Sequence changes in an antibody Fv against a DUF6455 family protein

The target was a DUF6455 family protein from Paracoccaceae, or possibly one domain of it: MTHPLGDIRHHFMLSQSMAKVIGADLAHAVHEGRLSQQDWSDAVTRCRGCDWAQACEDWLVAQGEADAAAPATCANAALFRRLAS

The starting Fv, with its heavy chain (HC) and light chain (LC) each numbered sequentially: VH: DVQLQESGPSLVKPSQTLSLTCSVTGDLIILTILSWIRKFPGNRLEYMGFVWDPDNYNYNPSLKSRISITRDTSKNQYYLDLNSVTTEDTATYYCANLVDGYWGQGTLVTVSA VL: DIVLTQSPATLSVTPGNSVSLSCRASQSVSKYLHWYQQKSHESPRLLIKYATTRVSGIPSRFSGSGSGTDFTLSINSVETEDFGMYFCQQRSDSNDTFGGGTKLEIK

Computed backbone of the complex, before any changes:
């Protein structure tokens, strides 16, 4: 089953917030060559296709601070976990 | 500290193209979405659009025939071109990260013969 | 386009009193309504995002409420630094729009 992609600006925010909570420094990753523009575009697109965006937003609000473990339901968990190491 | 700074000519003649640059420091434009907004005399704000990449963009329908928004990730700069301007395009032009609420100082562009 | 109608156009208040500013959308924008303050010769400052979420660093006297078509920005115990223009913005579809603004001025 396919569904329309979510709003890009909203999912840009969710992806950035998730990276921050997990401790993945995206700017540093770009400078080190560990995150390309295409990698980031793909990550945002994966987030836009996610069925649990509202629950994701609620979960992010509940964290309040960095260094939480990535939830298994996040489509970008593996990416952000690698960038945080 | 993120800073957005608009630059370009303050005076443009009717029928010409208005071209502005937004220079970004403290953030990488590949990791953000910026928008152009303008404020007319009389305090009316108008969203103009954003472009992140060829498949992820949005232009205000009223401007779609005249507007082009581009970026240069190597210079960390974001650009606005508005073609065929008239005196009704006189406004203060802002670049902004609307999601995080960061706006540039704005630059007044007057369209006059 | 979704039209945002702000009222009143001008609101005169004595510092220390509380006020409410209205933003009404021509169709539902769900929670995707945001509030800005703009003082003379300054850029807009984001106060409230997604109808109710106060931005970090914004004083607690600012609060937002509503969903769908009717939204309110409340300022409890107005301070002299709060005078200026207030705009609502919606980002619920492909074409963002702003309200016409409410001027908050000293009575």
């Amino acid at each position: 089953m396919t569904h329309p992609l979510g709003d890009i600006r909203h999912h840009f925010m969710l992806s950035q917030s998730m990276a921050k909570v997990i401790g993945a420094d995206l700017a540093h990753a770009v400078h080190e060559g560990r995150l390309s523009q295409q990698d980031w575009s793909d990550a945002v697109t994966r987030c836009r296709g996610c069925d649990w965006a509202q629950a994701c937003e609620d979960w992010l609000v509940a964290q309040g601070e960095a260094d939480a473990a990535a939830p298994a339901t996040c489509a970008n968990a593996a990416l952000f976990r690698r960038l945080a190491s | 500290d993120v800073q957005l700074q608009e630059s370009g000519p303050s005076l443009v003649k009717p029928s010409q193209t208005l071209s502005l640059t937004c220079s970004v420091t403290g953030d990488l434009i590949i990791l953000t979405i910026l928008s152009w907004i303008r404020k007319f005399p009389g305090n009316r704000l108008e969203y103009m659009g954003f472009v992140w990449d060829p498949d992820n963009y949005n232009y205000n329908p009223s401007l779609k025939s005249r507007i082009s928004i581009t970026r240069d990730t190597s210079k960390n700069q974001y650009y606005l071109d508005l073609n065929s301007v008239t005196t009704e395009d006189t406004a203060t032009y802002y670049c902004a990260n609307l999601v995080d609420g960061y706006w540039g100082q704005g630059t007044l562009v007057t369209v006059s013969a | 386009d979704i039209v945002l109608t702000q009222s009143p156009a001008t609101l005169s208040v004595t510092p220390g009193n509380s006020v409410s500013l209205s933003c009404r959308a021509s169709q539902s924008v769900s929670k995707y309504l945001h509030w800005y303050q703009q003082k003379s010769h300054e850029s807009p400052r984001l106060l409230i995002k997604y109808a109710t979420t106060r931005v970090s660093g914004i004083p607690s006297r600012f609060s937002g409420s509503g969903s769908g078509t009717d939204f309110t920005l409340s300022i409890n115990s107005v301070e002299t630094e709060d005078f200026g223009m207030y705009f609502c913005q919606q980002r619920s579809d492909s074409n963002d729009t702003f309200g016409g603004g409410t001027k908050l001025e000293i009575k």

Every structure and effect on binding described here was predicted by computer, not measured.

Mutant 1. Together, HC L31Y, LC Y50L and LC R91Q reduced predicted binding. HC Y31 kept the leucine's contacts with target Q16, L26, A27, V30 and W40. The LC changes gave up packing on target M13 and most contact with target R9, which may have outweighed removing an arginine from beside another positive charge. The starting Fv remained the parent sequence.

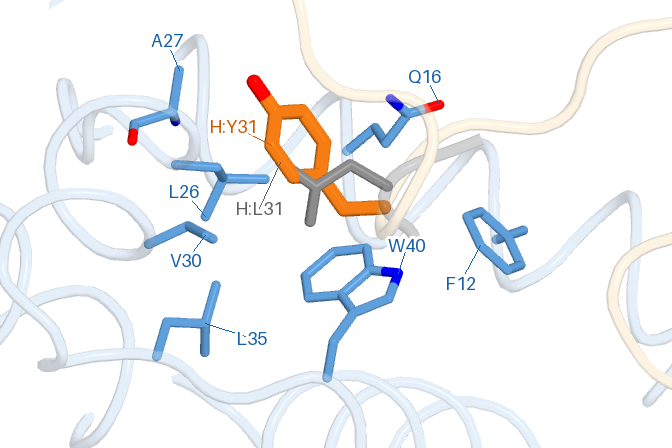
HC L31Y near target Q16, L26, A27, V30 and W40, with the old side chain gray, the new one orange and target residues blue. In every panel, a dashed line is a polar contact in that particular model; the text counts only contacts that most of the models share.

Mutant 2. With HC T32V, LC Y50L and LC D96W, predicted binding was essentially unchanged. HC V32 only grazed the target, LC L50 lay against target E57 instead of M13, and LC W96 traded a salt bridge with target R9 for packing. New polar contacts, including a salt bridge from HC D100 to target K20, may have compensated. Nothing was carried forward.

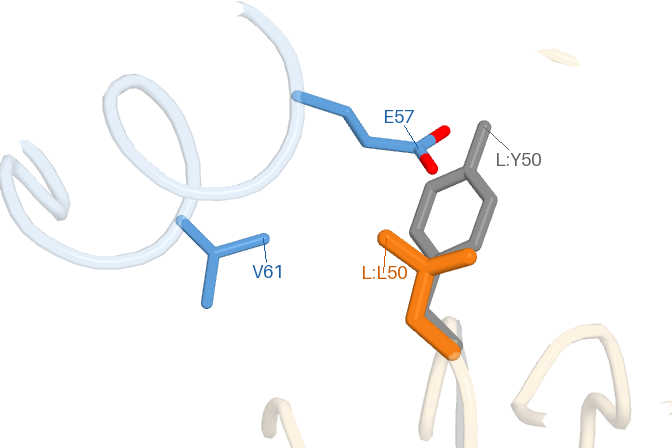
LC Y50L near target E57 and V61, with the old binder laid onto the new pose.

Mutant 3. Predicted binding was improved by HC I29V, HC I33L and LC T53R. HC position 29 had no stable contact either way. HC L33, branching farther from the backbone than isoleucine, added target I8 to its packing on R9 and F12, while LC R53 formed a salt bridge with target E57. Either gain could have contributed, and this mutant became the parent sequence.

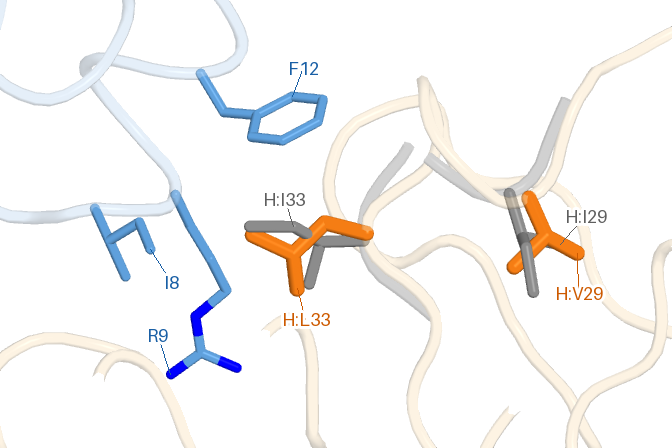
HC I33L and I29V with target I8, R9 and F12.

Mutant 4. The combination of HC L28F, L31F and D53E was expected to hurt. HC F28 added target H31, HC F31 exchanged target A27 for L35, and HC E53 kept the hydrogen bond to target S41. However, HC N56 lost target I8 and R48, suggesting that the bulkier side chains shifted the fit. The parent sequence was retained.

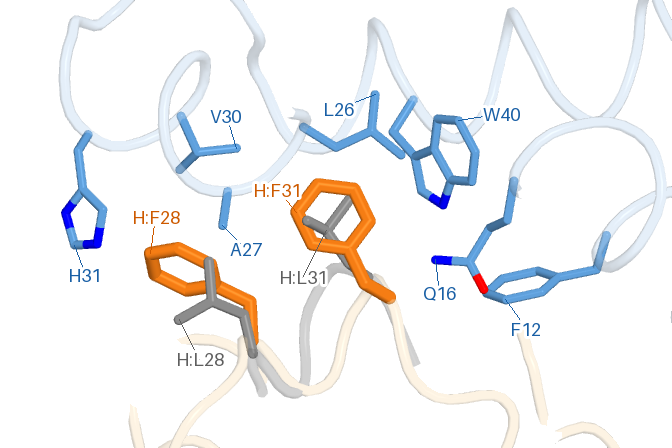
HC L31F and L28F near target L26, A27, V30, H31 and W40.

Mutant 5. HC L33S, HC V99D and LC K49D sharply reduced predicted binding and were dropped. The small HC S33 kept target F12 but lost I8 and R9. HC D99 also lost target R9 and put a charge against the nonpolar M13, while LC D49 had no lasting contact. Making two hydrophobic contact residues polar was a plausible cause.

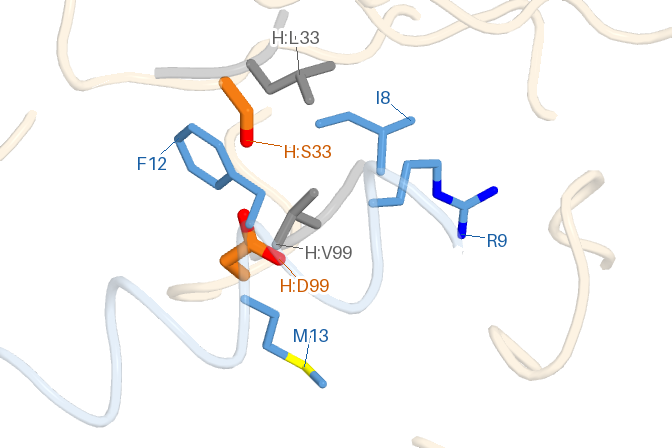
HC V99D and L33S with target I8, R9, F12 and M13.

Mutant 6. HC I30M, W52F and V99I were expected to help. The longer, flexible HC M30 reached target L35 and S36 as well as V30 and Q37. HC F52 kept target F12, W40 and V44 but lost S41, and HC I99 kept target M13 but lost R9. Framework HC T73 gained a hydrogen bond to target Q37. All three changes entered the parent sequence, their separate contributions unresolved.

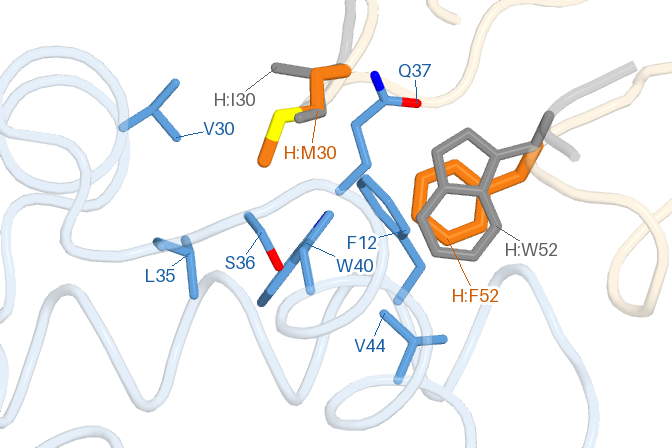
HC W52F and I30M among target F12, V30, L35, S36, Q37, W40 and V44.

Mutant 7. Predicted binding fell steeply with HC L31G, D53Y and I99V, which were discarded. The complex could not be modelled reliably, so the new contacts were unknown. Glycine removed the side chain that had packed on target L26, A27, V30 and W40, while tyrosine replaced a small hydrogen-bonding partner of target S41 with a large ring. Either could have upset the fit.

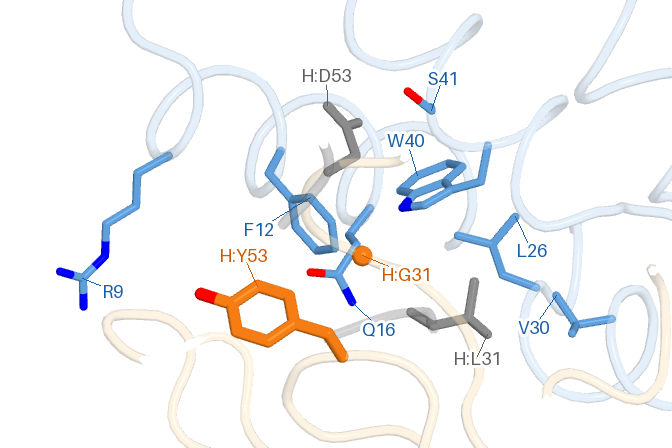
HC L31G and D53Y near target Q16, L26, V30, W40 and S41.

Mutant 8. On its own, HC F52M left predicted binding about the same. Methionine still packed on target F12 and V44, although it lost W40. A flexible hydrophobic side chain could apparently stand in for the ring, but the parent sequence kept phenylalanine.

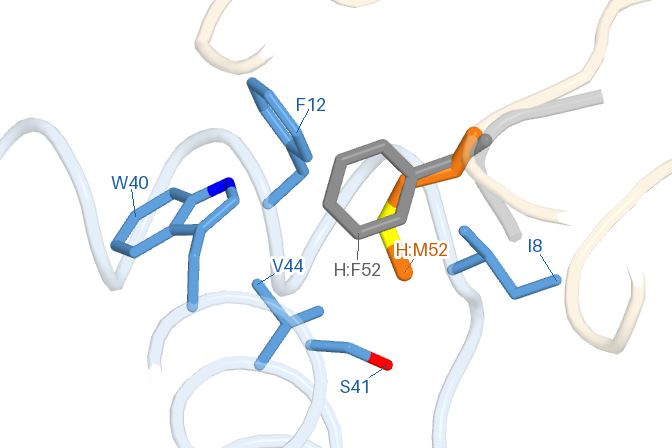
HC F52M with target F12, W40 and V44.

Mutant 9. HC M30E, T32G and L33I made no appreciable difference to predicted binding and were not adopted. HC E30 retained only target Q37, HC G32 remained marginal, and HC I33 matched the leucine's packing on target R9 and F12. New packing of HC F52 on target I8 and HC I99 on target F12 may have offset the losses.

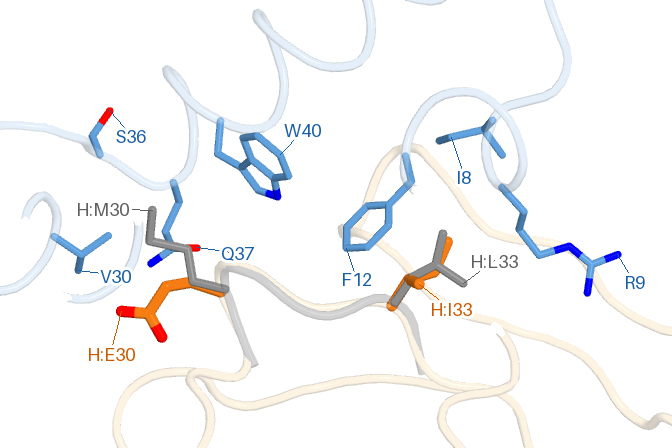
HC M30E and L33I near target R9, F12, V30, S36 and Q37.

Mutant 10. Combining HC L33R, F52I and N56H was expected to hurt severely, and no dependable binding pose emerged. The original residues had covered target I8, R9, F12, W40 and V44 and hydrogen-bonded to R48. Arginine may have been repelled by target R9, but this mutant could not separate the three effects. The parent sequence stayed.

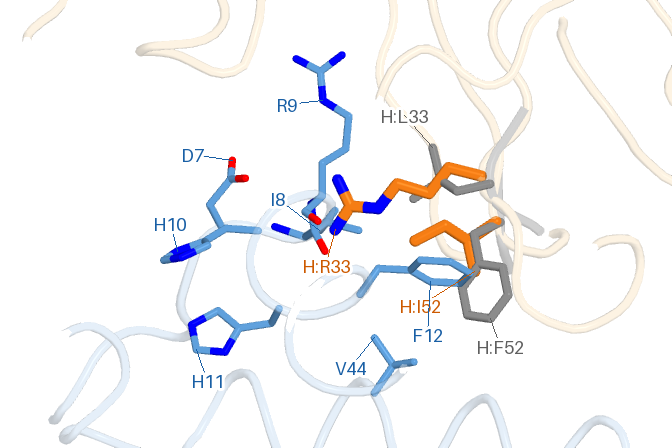
HC L33R and F52I near target I8, R9, F12 and V44, with the mutant laid onto the parent sequence's pose.

Mutant 11. Predicted binding was reduced by HC F50H, N56S and I99V, so none was kept. The more polar HC H50 held target R9 but lost I8. The shorter HC S56 scarcely reached target I8 and lost the hydrogen bond to R48, whereas HC V99 still met target M13. Weaker contact around target I8 and R48 offered a likely explanation.

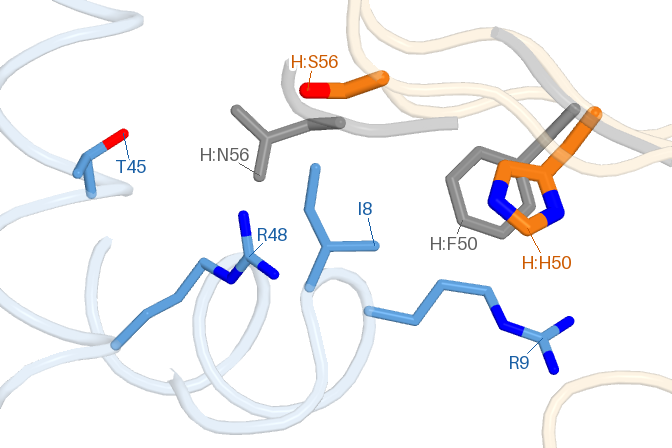
HC N56S and F50H with target I8, R9 and R48.

Mutant 12. HC L33V, HC F52W and LC R53T lowered predicted binding and were set aside. HC V33 still packed on target R9 and F12, and LC R53 had no stable contact left to lose. HC W52 gained target I8 and S41 but lost W40, and HC D53 lost its hydrogen bond to target S41. The larger ring may have disturbed its neighbor.

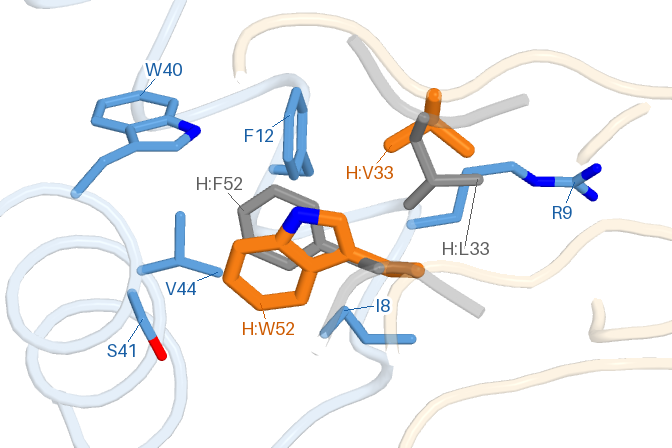
HC F52W and L33V among target I8, R9, F12, W40, S41 and V44.

Mutant 13. HC L31W, LC R91Y and LC D96A were roughly neutral for predicted binding and went no further. HC W31 kept target L26, A27 and W40, lost V30, and switched its backbone hydrogen bond from Q16 to W40. LC Y91 gained packing on target M13, while LC A96 gave up the salt bridge to target R9, which again appeared dispensable in combination.

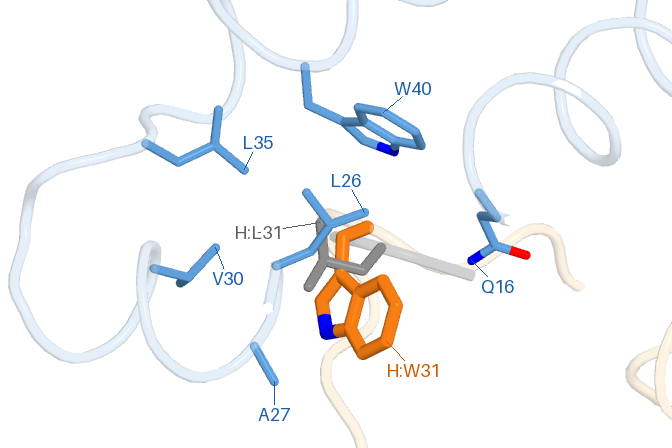
HC L31W near target Q16, L26, A27, V30 and W40.

Mutant 14. Together, HC M30I, L33I and F52W were expected to hurt. HC I30 reached only target Q37, HC I33 preserved the leucine's contacts, and HC W52 exchanged target V44 for I8. Hydrogen bonds from HC D53 to target S41 and HC T73 to target Q37 disappeared, possibly loosening the hold on that helix. The parent sequence was kept.

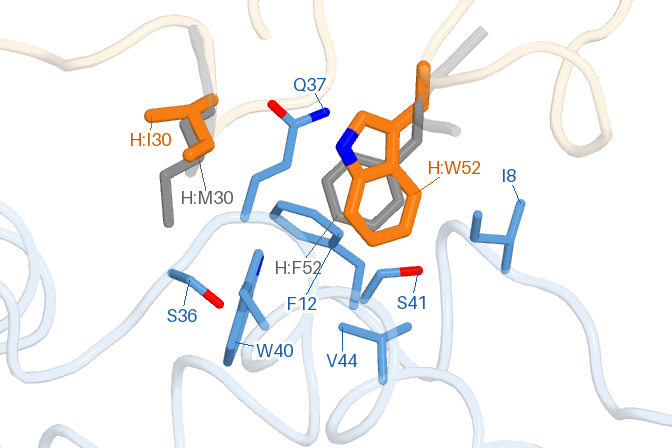
HC F52W and M30I with target I8, F12, Q37, W40, S41 and V44.

Mutant 15. HC L33R alone greatly reduced predicted binding and was rejected. Arginine still packed on target R9 and F12, so lost contacts did not explain the result. More likely, a positive charge was costly beside target R9 and against the nonpolar F12. This change could also have accounted for much of the outcome of mutant 10.

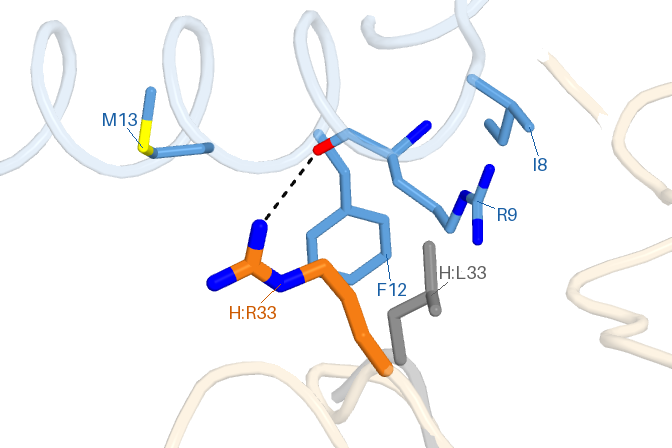
HC L33R with target I8, R9, F12 and M13.

Mutant 16. After HC L33F, HC N56E and LC D93E, predicted binding was about unchanged. HC F33 added packing on target I8, HC E56 turned the hydrogen bond with target R48 into a salt bridge, and LC E93 remained peripheral. These extra interactions brought no evident benefit, and the parent sequence stood.

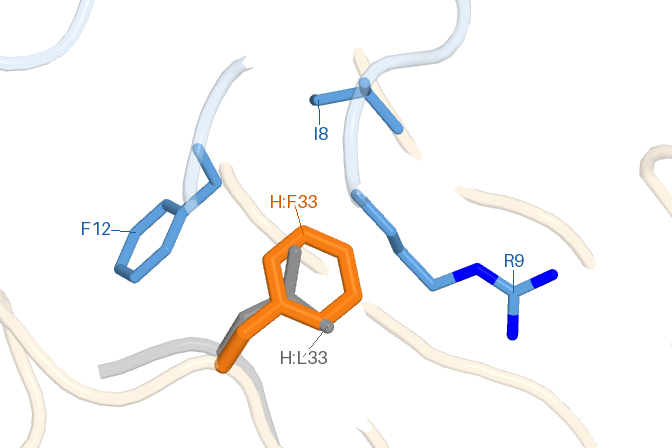
HC L33F beside target I8, R9 and F12.

Mutant 17. The single change HC T32K improved predicted binding. Threonine had only brushed target F12, whereas lysine hydrogen-bonded to target Q16. The HC L31 backbone switched from target Q16 to W40, and HC I99 gained packing on target F12. A long side chain with a polar tip probably supplied what valine and glycine had not. This became the parent sequence.

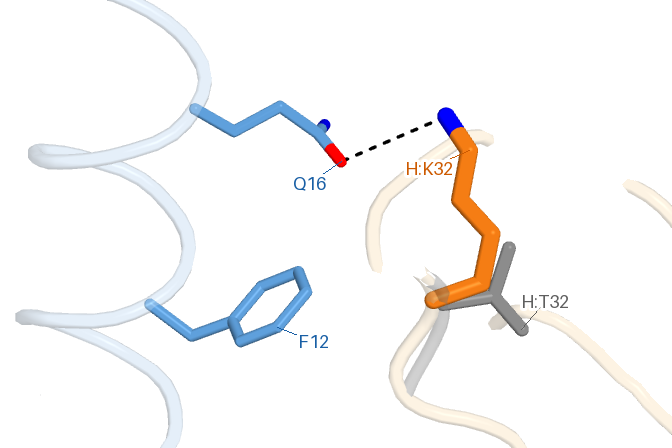
HC T32K with target F12 and Q16.

Mutant 18. Predicted binding was much reduced by HC M30I, F52W and I99V, which reversed the changes of mutant 6. HC I30 lost target V30 and S36, HC W52 lost target V44, and HC V99 exchanged target F12 for R9. Hydrogen bonds to target Q37 and T45 also vanished. This supported keeping methionine, phenylalanine and isoleucine as a set.

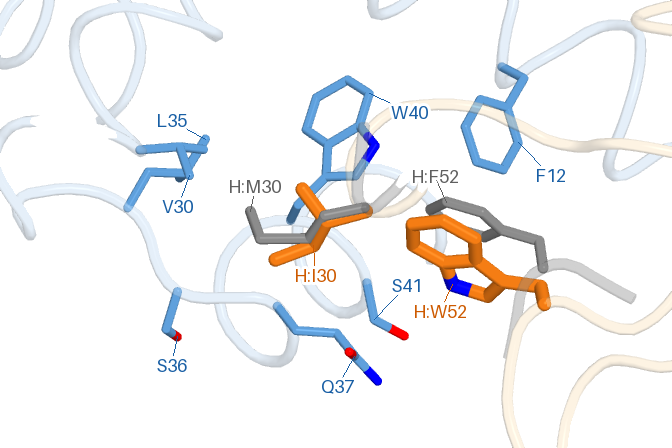
HC F52W and M30I near target F12, V30, S36, Q37, W40 and S41.

Mutant 17 was the best design overall, with a confidently modelled interface and far better predicted binding than the starting Fv. It carried HC I29V, I30M, T32K, I33L, W52F and V99I, plus LC T53R.

Its sequence was: VH: DVQLQESGPSLVKPSQTLSLTCSVTGDLVMLKLLSWIRKFPGNRLEYMGFVFDPDNYNYNPSLKSRISITRDTSKNQYYLDLNSVTTEDTATYYCANLIDGYWGQGTLVTVSA VL: DIVLTQSPATLSVTPGNSVSLSCRASQSVSKYLHWYQQKSHESPRLLIKYATRRVSGIPSRFSGSGSGTDFTLSINSVETEDFGMYFCQQRSDSNDTFGGGTKLEIK

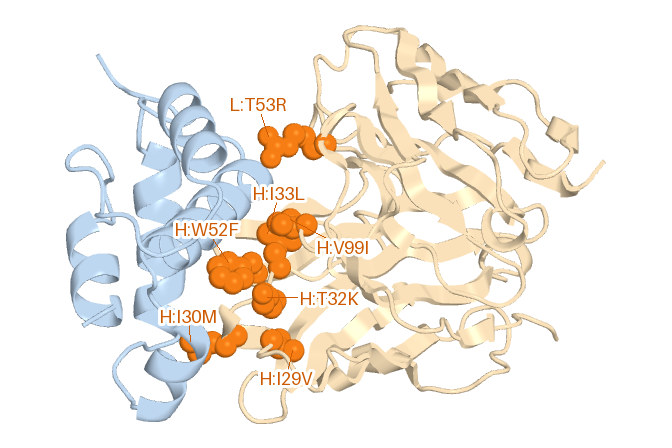
The final complex, with the target pale blue, the binder pale orange and side chains that differ from the start as orange spheres.

The predictions favored a largely hydrophobic HC surface against the target's helices. HC L28, M30 and L31 covered the patch around target A27, V30 and W40. HC L33, F50, F52 and I99 together covered target I8, R9, F12, M13 and V44. Phenylalanine or methionine suited HC 52, while leucine, isoleucine or phenylalanine was accommodated at HC 33.

Polar partners complemented this packing: HC K32 for target Q16, HC D53 for target S41, HC N56 for target T45 and R48, and HC T73 for target Q37. Of these, only the lysine was tested alone. The LC added salt bridges from K31 to target E57 and from D96 to target R9, though the latter seemed replaceable.

The clearest change to avoid was arginine at HC 33. On the less direct evidence of combined changes, the predictions also disfavored glycine at HC 31, serine at HC 33, aspartate at HC 99, a return to tryptophan at HC 52, and shortening HC 56 out of reach of target R48.